The target is a META domain-containing protein from Streptomyces.

Target sequence: MSVPQPVTGVDWRVDSLTVGDTTRHAPAVARLRIDADGKAAGNLGCNQFSARVTVHGDHLTFGDLRTTRMACAPDRMDFERALSRALTTGTLLAKADDGKLTLTDGAGDRIQLSRGTPG

Starting nanobody binder, numbered sequentially: EVQLVESGGGVVQPGGSLRLSCAASGFTISDYWMYWYRQAAGIERELIARITDSGSTRYVDSVKGRFTISRDNSENTMYLQMNSLRAEDTGLYYCAKDAYDPESGRYGLIWGQGTLVTVSS

In silico complex, binder last:
Amino acid sequence: MSVPQPVTGVDWRVDSLTVGDTTRHAPAVARLRIDADGKAAGNLGCNQFSARVTVHGDHLTFGDLRTTRMACAPDRMDFERALSRALTTGTLLAKADDGKLTLTDGAGDRIQLSRGTPG
Amino acid sequence: EVQLVESGGGVVQPGGSLRLSCAASGFTISDYWMYWYRQAAGIERELIARITDSGSTRYVDSVKGRFTISRDNSENTMYLQMNSLRAEDTGLYYCAKDAYDPESGRYGLIWGQGTLVTVSS
Repeated sequence: MSVPQPVTGVDWRVDSLTVGDTTRHAPAVARLRIDADGKAAGNLGCNQFSARVTVHGDHLTFGDLRTTRMACAPDRMDFERALSRALTTGTLLAKADDGKLTLTDGAGDRIQLSRGTPG
Repeated sequence: EVQLVESGGGVVQPGGSLRLSCAASGFTISDYWMYWYRQAAGIERELIARITDSGSTRYVDSVKGRFTISRDNSENTMYLQMNSLRAEDTGLYYCAKDAYDPESGRYGLIWGQGTLVTVSS
């Protein structure tokens, strides 16, 4: 039996990102936290980020995404660009269950996350 | 300055077709992901289609098989061909550009002004 999970107040580890037919395994540093006050923060794979988030039921909309300005290896920068796009392209349907979170846009692109280990 | 200007909206009967255009200036559209969104009254904008810098396309289920996104790089213009239109397709249609700028640390979308599509039942 699955245990319902809150989406907010959880430090989520990004596990993977699926865009079209391509799934990218996330760098270990990639993380996302969504707070009940409408803020989100974490790491996109290279840069730390902050954003505003609107929560309406199980739907999330991210905006005003801002990052630090570090340069990393190309694969990290490619992941960061892909994750930034996935977060900001529109409303995401959130499904959280058994310590896992899936964010899905209407085109079927997916961000898959798991509850972070305290650390 | 980046500008996106939508055109081609109008009034059409159910089952009809329209072709929307998004004329871009201030950037080269083939360097970016480009999107179509729509907004019905009282509802948030919804993504309906995207085309990547490599030309890969994806659609939401509600428009698959009816709508086709494309671009003409020589005219710096993106298109949305809408066939088999339904009353629920009524709304403002926006094109959008991926605003990836790592030097400024800003990510998001840049929007056009929208073009109205009305499908009368």

All structures and binding effects here are computed rather than measured, and may be mistaken.

Q: The binder's Trp33, in CDR1, rests against target Val19 and Arg85. What does W33D do?

A: The predicted effect is negative, so the starting design remains the incumbent, the best so far. No reliable pose emerges. A small, charged aspartate probably cannot replace the broad packing surface of the indole.

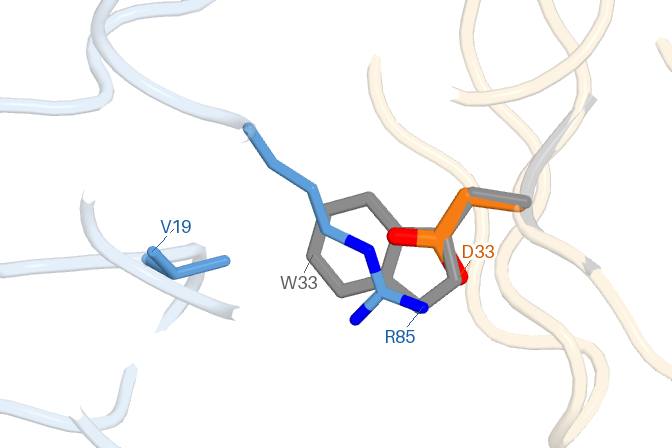
W33D overlaid on the earlier pose near target Val19 and Arg85, with the old side chain gray, the new one orange and target residues blue. The close-ups each come from a single predicted structure, whose polar contacts are dashed; the discussion ignores those that don't recur across predictions.

Q: What about L109N, where the binder's CDR3 leucine touches target Thr89?

A: The predicted effect is neutral, and the incumbent stays. Asparagine makes no consistent contact, which suggests that the leucine's packing contributes little here.

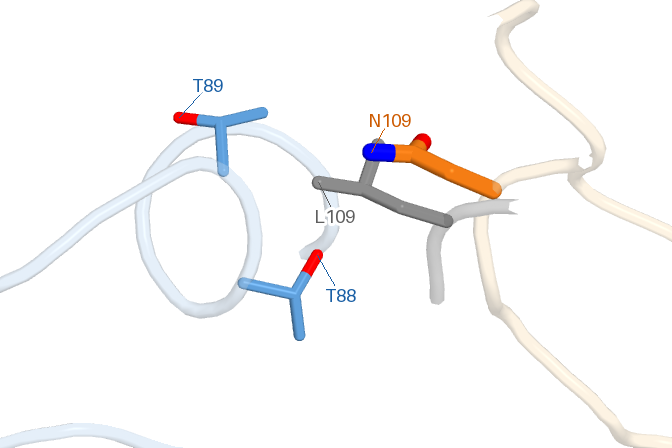
L109N beside target Thr88 and Thr89.

Q: Binder Tyr100, also in CDR3, lies against target Arg81. How does Y100D fare?

A: It has a negative predicted effect and is dropped. An acid might seem a natural partner for arginine, but the pose is uncertain, perhaps because the ring's packing is lost.

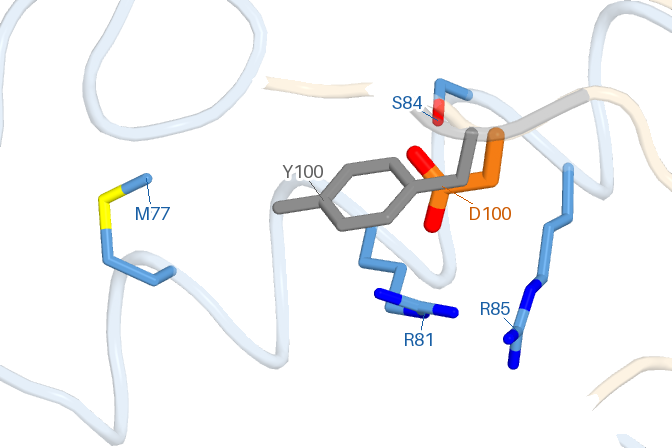
Y100D with target Met77, Arg81, Ser84 and Arg85.

Q: In CDR3, binder Tyr107 touches target Leu65, Thr67 and Ser84, pairs backbones with Leu65 and hydrogen-bonds to Glu80. What follows from Y107F?

A: The effect is predicted to be negative, and tyrosine stays. The variant cannot be placed with confidence. Only the hydroxyl is removed, so its bond to target Glu80 probably matters.

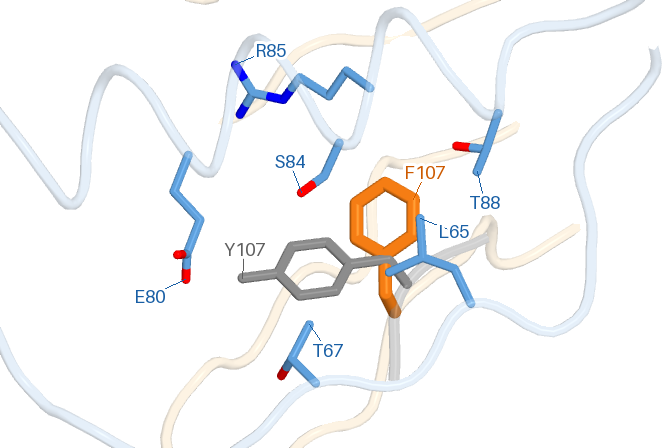
Y107F among target Leu65, Thr67, Glu80 and Ser84.

Q: Binder Arg50, in CDR2, forms a salt bridge with target Asp109, while binder Tyr100 meets target Arg81. What does R50I+Y100V bring?

A: A negative predicted effect, with no dependable pose, so neither substitution is kept. Losing the charge pair, the aromatic ring or both could be responsible.

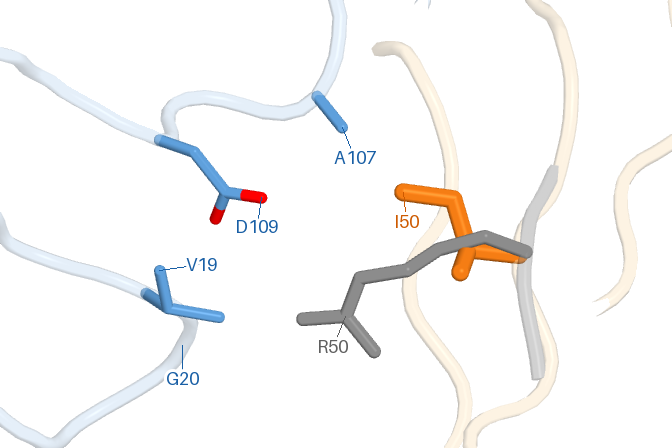
R50I overlaid on the earlier pose near target Val19, Gly20, Ala107 and Asp109.

Q: The binder's CDR3 Arg106 lies against target Arg66, putting two positive charges close together. What happens with R106G?

A: The predicted effect is negative, and arginine remains. The binding geometry is unresolved. Glycine removes the repulsion, but lost packing and a looser loop may outweigh that relief.

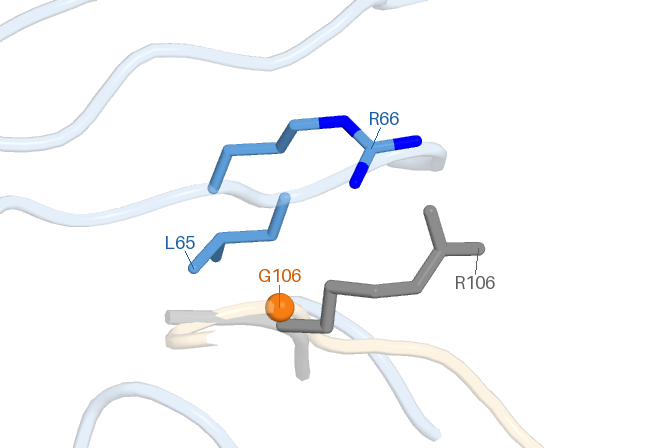
R106G overlaid on the earlier pose beside target Leu65 and Arg66.

Q: Binder Asp98, in CDR3, makes salt bridges with target Arg81 and Arg85 and leans on the latter. How does D98F compare?

A: The predicted effect is strongly positive, and this variant becomes the incumbent. Phe98 packs against target Ser84, Arg85 and Thr89. Elsewhere, binder Tyr35 reaches target Arg85, binder Gly105 adds a hydrogen bond from its backbone to target Thr67, and binder Arg106 gains a salt bridge to target Asp64. Binder Tyr100 loses touch with target Arg81. Covering this helix with a nonpolar ring seems worth more than the salt bridges, which must compete with water.

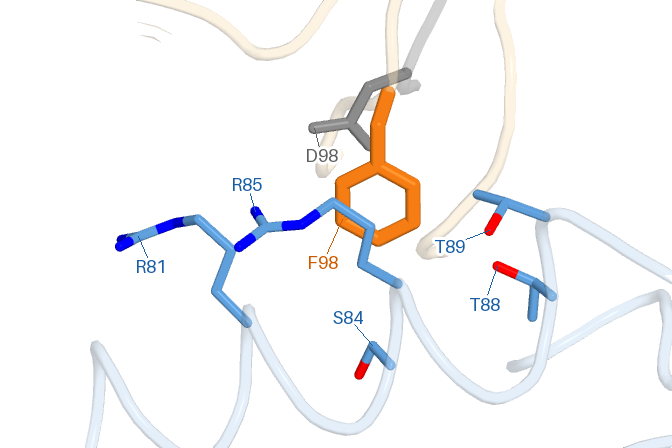
D98F with target Arg81, Ser84, Arg85 and Thr89.

Q: The backbone of binder Pro102, in CDR3, hydrogen-bonds to target Arg69. What comes of P102W?

A: This trial has a strongly negative predicted effect, leaving the incumbent in place. No trustworthy pose is found. The bulky indole may be hard to accommodate in this part of the loop.

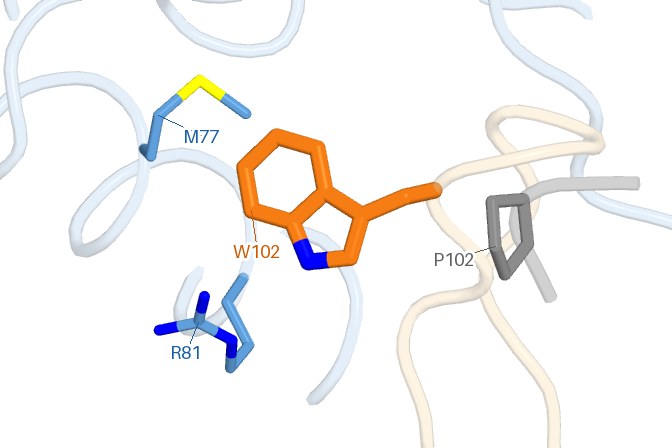
P102W overlaid on the earlier pose near target Met77 and Arg81.

Q: Binder Tyr107 retains its hydrogen bonds and packing, and now also touches target Leu44, Glu80 and Arg81. What does Y107F do alongside binder Phe98?

A: Here the predicted effect is strongly negative, and the substitution is discarded. The pose is again uncertain. Packing at position 98 apparently cannot make up for the missing hydroxyl bond to target Glu80.

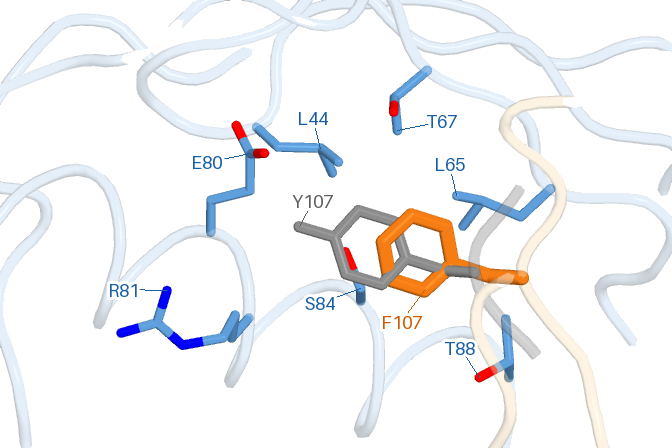
Y107F among target Leu44, Leu65, Thr67, Glu80, Arg81 and Ser84.

Q: Binder Arg50 still pairs with target Asp109. What is the result of R50D?

A: The predicted effect is large and negative, so arginine stays. There is no reliable pose to inspect, but reversing the charge probably turns attraction to target Asp109 into repulsion.

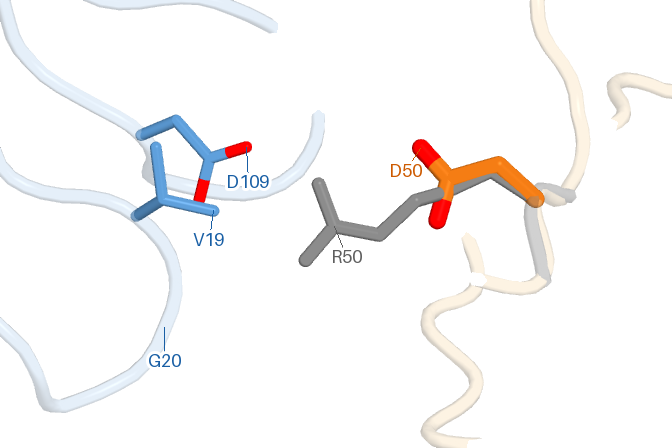
R50D overlaid on the earlier pose near target Val19, Gly20 and Asp109.

Q: Binder Phe98 sits against target Ser84, Arg85 and Thr89. How does F98Y fare?

A: Its predicted effect is strongly negative, and it is set aside. The variant's placement is doubtful. The added hydroxyl may crowd the helix or become buried without a partner.

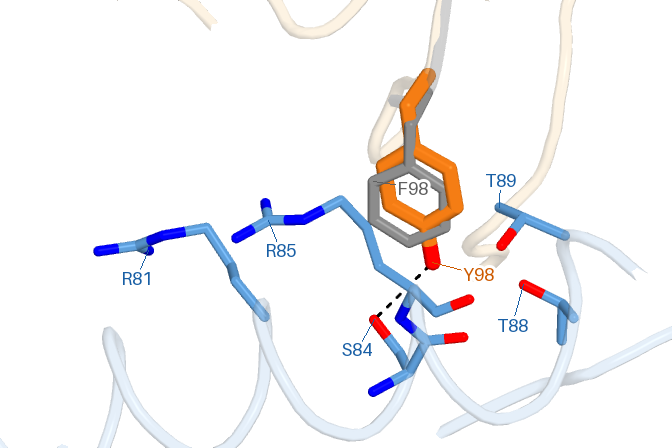
F98Y beside target Ser84, Arg85, Thr88 and Thr89.

Q: And F98R, replacing the same ring on that target helix?

A: The predicted effect is again strongly negative, with no convincing pose, and Phe98 is retained. A flexible, charged side chain probably packs less well and is repelled by target Arg81 and Arg85.

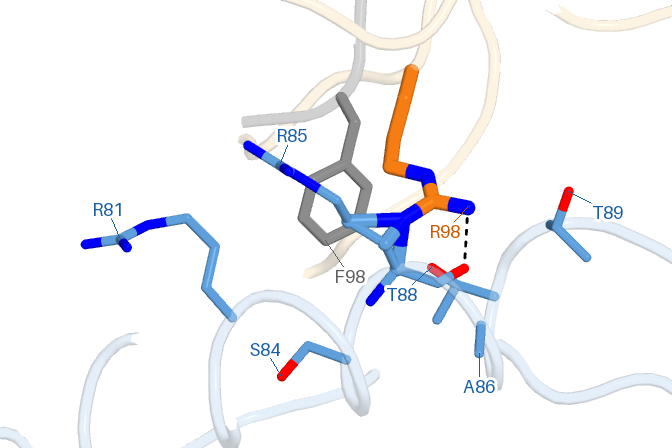
F98R with target Arg81, Ser84, Arg85 and Thr89.

Q: Binder Tyr35, in CDR1, touches target Arg85 and Thr89. Binder Arg58, in CDR2, touches target Gly20 and forms a salt bridge with target Asp21. What does Y35P+R58Y do?

A: Together they have a strongly negative predicted effect, and neither is carried forward. The complex cannot be modelled confidently. Proline may disturb the binder's strand, and tyrosine cannot preserve the salt bridge, but the trial does not separate these causes.

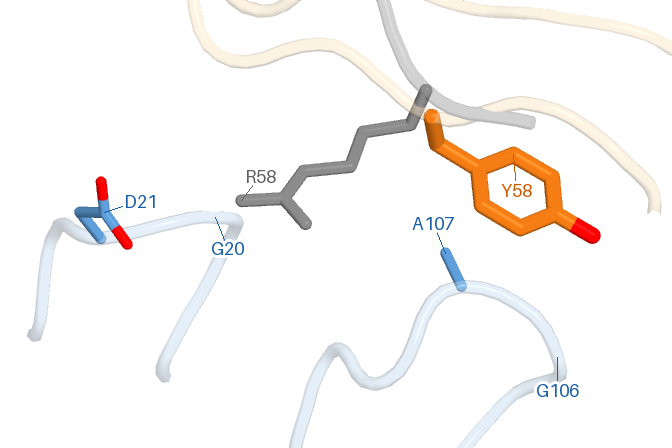
R58Y near target Gly20, Asp21, Gly106 and Ala107.

Q: Binder Tyr107 nestles among target Leu44, Leu65, Thr67, Glu80, Arg81 and Ser84. What happens with Y107I?

A: The effect is predicted to be strongly negative, so the incumbent holds. Isoleucine keeps the backbone bond to target Leu65 and touches Leu65, Thr67 and Ser84, but loses Leu44, Glu80 and Arg81. Binder Tyr35 and Arg106 also lose their packing against target Arg85 and Arg66, respectively, and binder Gly105 loses its added bond to target Thr67. The site appears to need tyrosine's reach and hydroxyl.

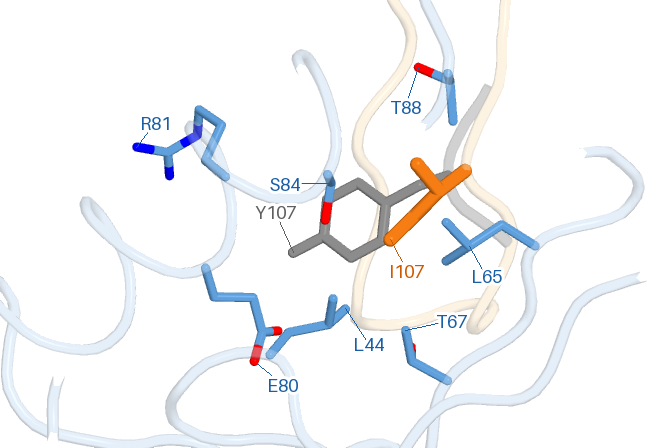
Y107I among target Leu44, Leu65, Thr67, Glu80, Arg81 and Ser84.

Q: Binder Thr52, in CDR2, has no consistent contact with the target. What does T52E change?

A: The predicted effect is positive, and Glu52 joins Phe98 in the incumbent. The glutamate only grazes target Val19, so the contacts do not explain the gain.

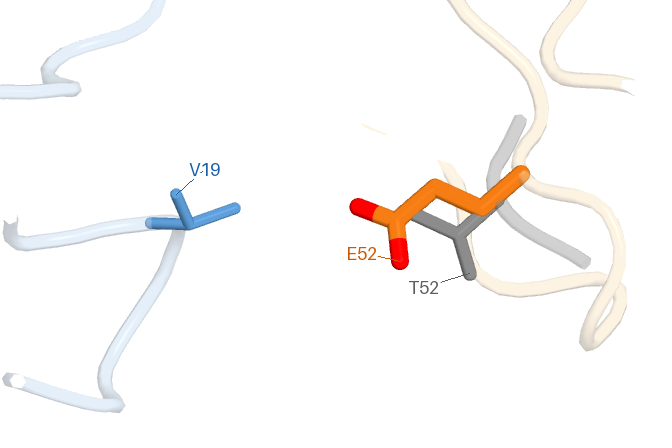
T52E beside target Val19.

Q: Binder Arg106 forms a salt bridge with target Asp64 while sitting near the like charge of target Arg66. How does R106T compare?

A: The predicted effect is neutral, and the substitution is not adopted. Threonine lies against target Leu65 and Arg66. Packing and reduced repulsion may offset the lost salt bridge, whereas glycine offers no side chain to pack.

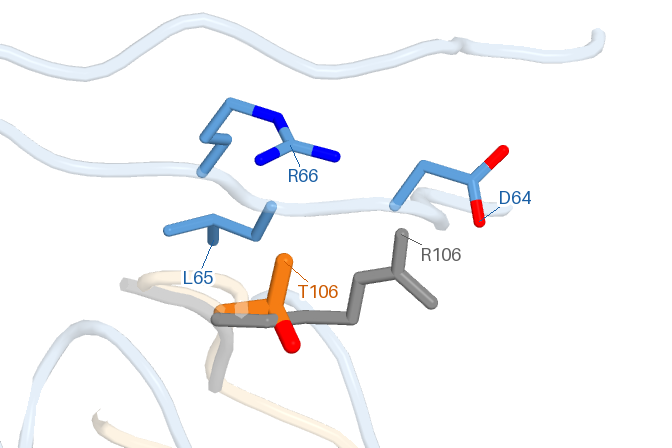
R106T with target Asp64, Leu65 and Arg66.

Q: In CDR3, binder Pro102 and Gly105 hydrogen-bond through their backbones to target Arg69 and Thr67, respectively. What follows from P102A+G105A?

A: The pair has a positive predicted effect, and both enter the incumbent. Ala102 keeps the bond to target Arg69. Ala105 retains only the backbone-to-backbone bond with target Thr67 and adds packing against Arg69, while the binder's framework Tyr37 stops packing against target Thr89. The new methyl contact or a change in loop flexibility may help, but neither substitution can be credited alone.

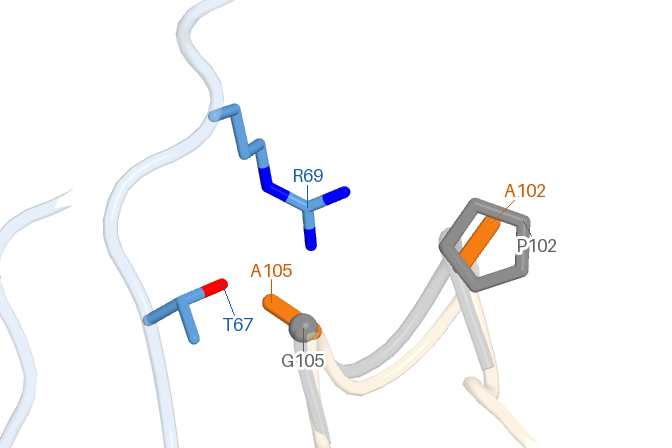
P102A+G105A beside target Thr67 and Arg69.

Q: Binder Arg50 pairs with target Asp109, and binder Arg58 now hydrogen-bonds to the backbone of target Ala107. What does R50Y+R58W bring?

A: A strongly negative predicted effect, so both arginines stay. The binder adopts a different pose, with its Tyr50 against target His25 and its Trp58 lacking a stable contact. The lost polar links probably help orient the binder, though their separate roles are unresolved here.

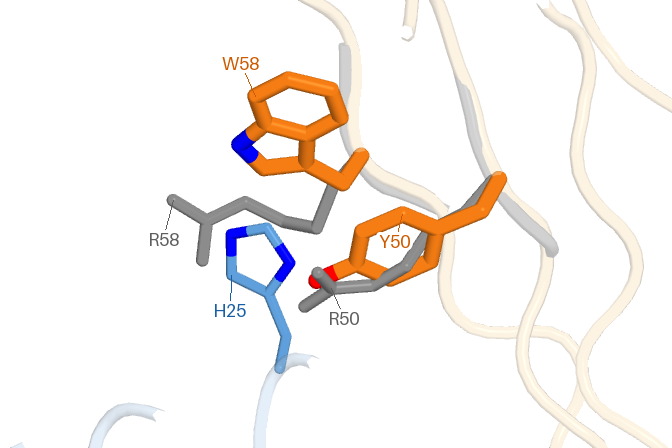
R50Y+R58W near target His25, with the earlier binder overlaid on the variant's pose.

Q: Binder Ala102 bonds to target Arg69, while binder Ala105 touches that arginine and pairs backbones with target Thr67. How does A102E+A105T fare?

A: The predicted effect is neutral, and the alanines remain. The existing contacts at both positions persist, and Thr105 adds a hydrogen bond to the backbone of target Thr67. This stretch may tolerate the pair because it binds largely through its main chain.

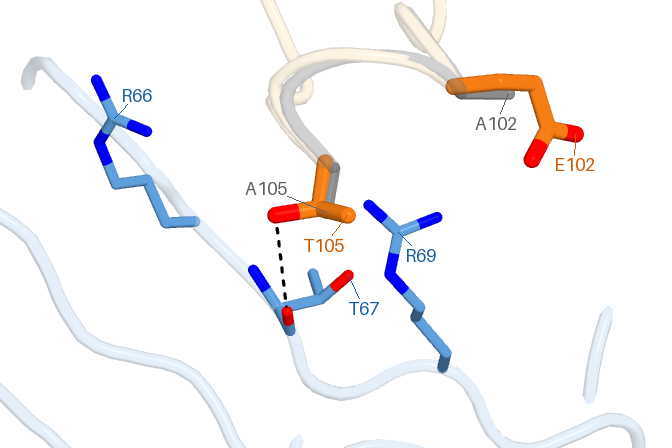
A102E+A105T with target Arg66, Thr67 and Arg69.

The best design overall carries T52E+D98F+P102A+G105A, whose combined predicted effect relative to the start is strongly positive.

Final sequence: EVQLVESGGGVVQPGGSLRLSCAASGFTISDYWMYWYRQAAGIERELIARIEDSGSTRYVDSVKGRFTISRDNSENTMYLQMNSLRAEDTGLYYCAKFAYDAESARYGLIWGQGTLVTVSS

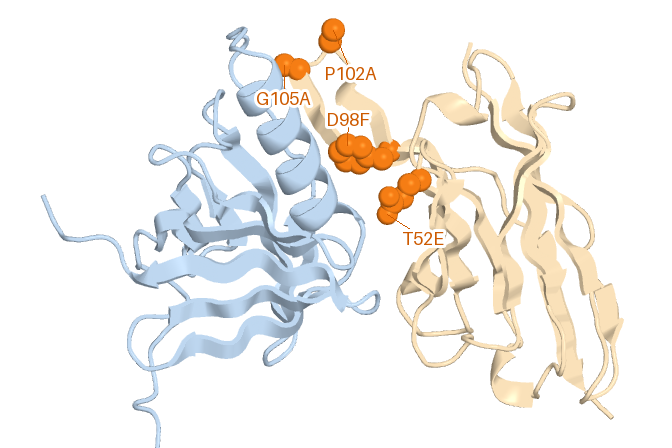
The whole final complex, with the target pale blue, the binder pale orange and side chains that differ from the start as orange spheres.

The predictions favor a binder that anchors CDR3 with two distinct aromatic residues: phenylalanine at 98, against target Ser84, Arg85 and Thr89, and tyrosine at 107, with its hydroxyl reaching target Glu80. They also favor the binder's broad Trp33 ring over target Val19 and Arg85, and its positive Arg50 opposite target Asp109.

The CDR3 backbone is best kept bonded to target Leu65, Thr67 and Arg69, with alanines at binder positions 102 and 105 favored as a pair. Binder position 106 accepts arginine or threonine, 109 appears tolerant, and glutamate is preferred to threonine at 52 for unclear reasons.

In the binder, the predictions argue against aspartate at 33, 50 or 100, charge or a hydroxyl at 98, tryptophan at 102, glycine at 106, and replacing Tyr107. Tyr35 and Arg58 are prudent to keep, although they are only tested in combined substitutions.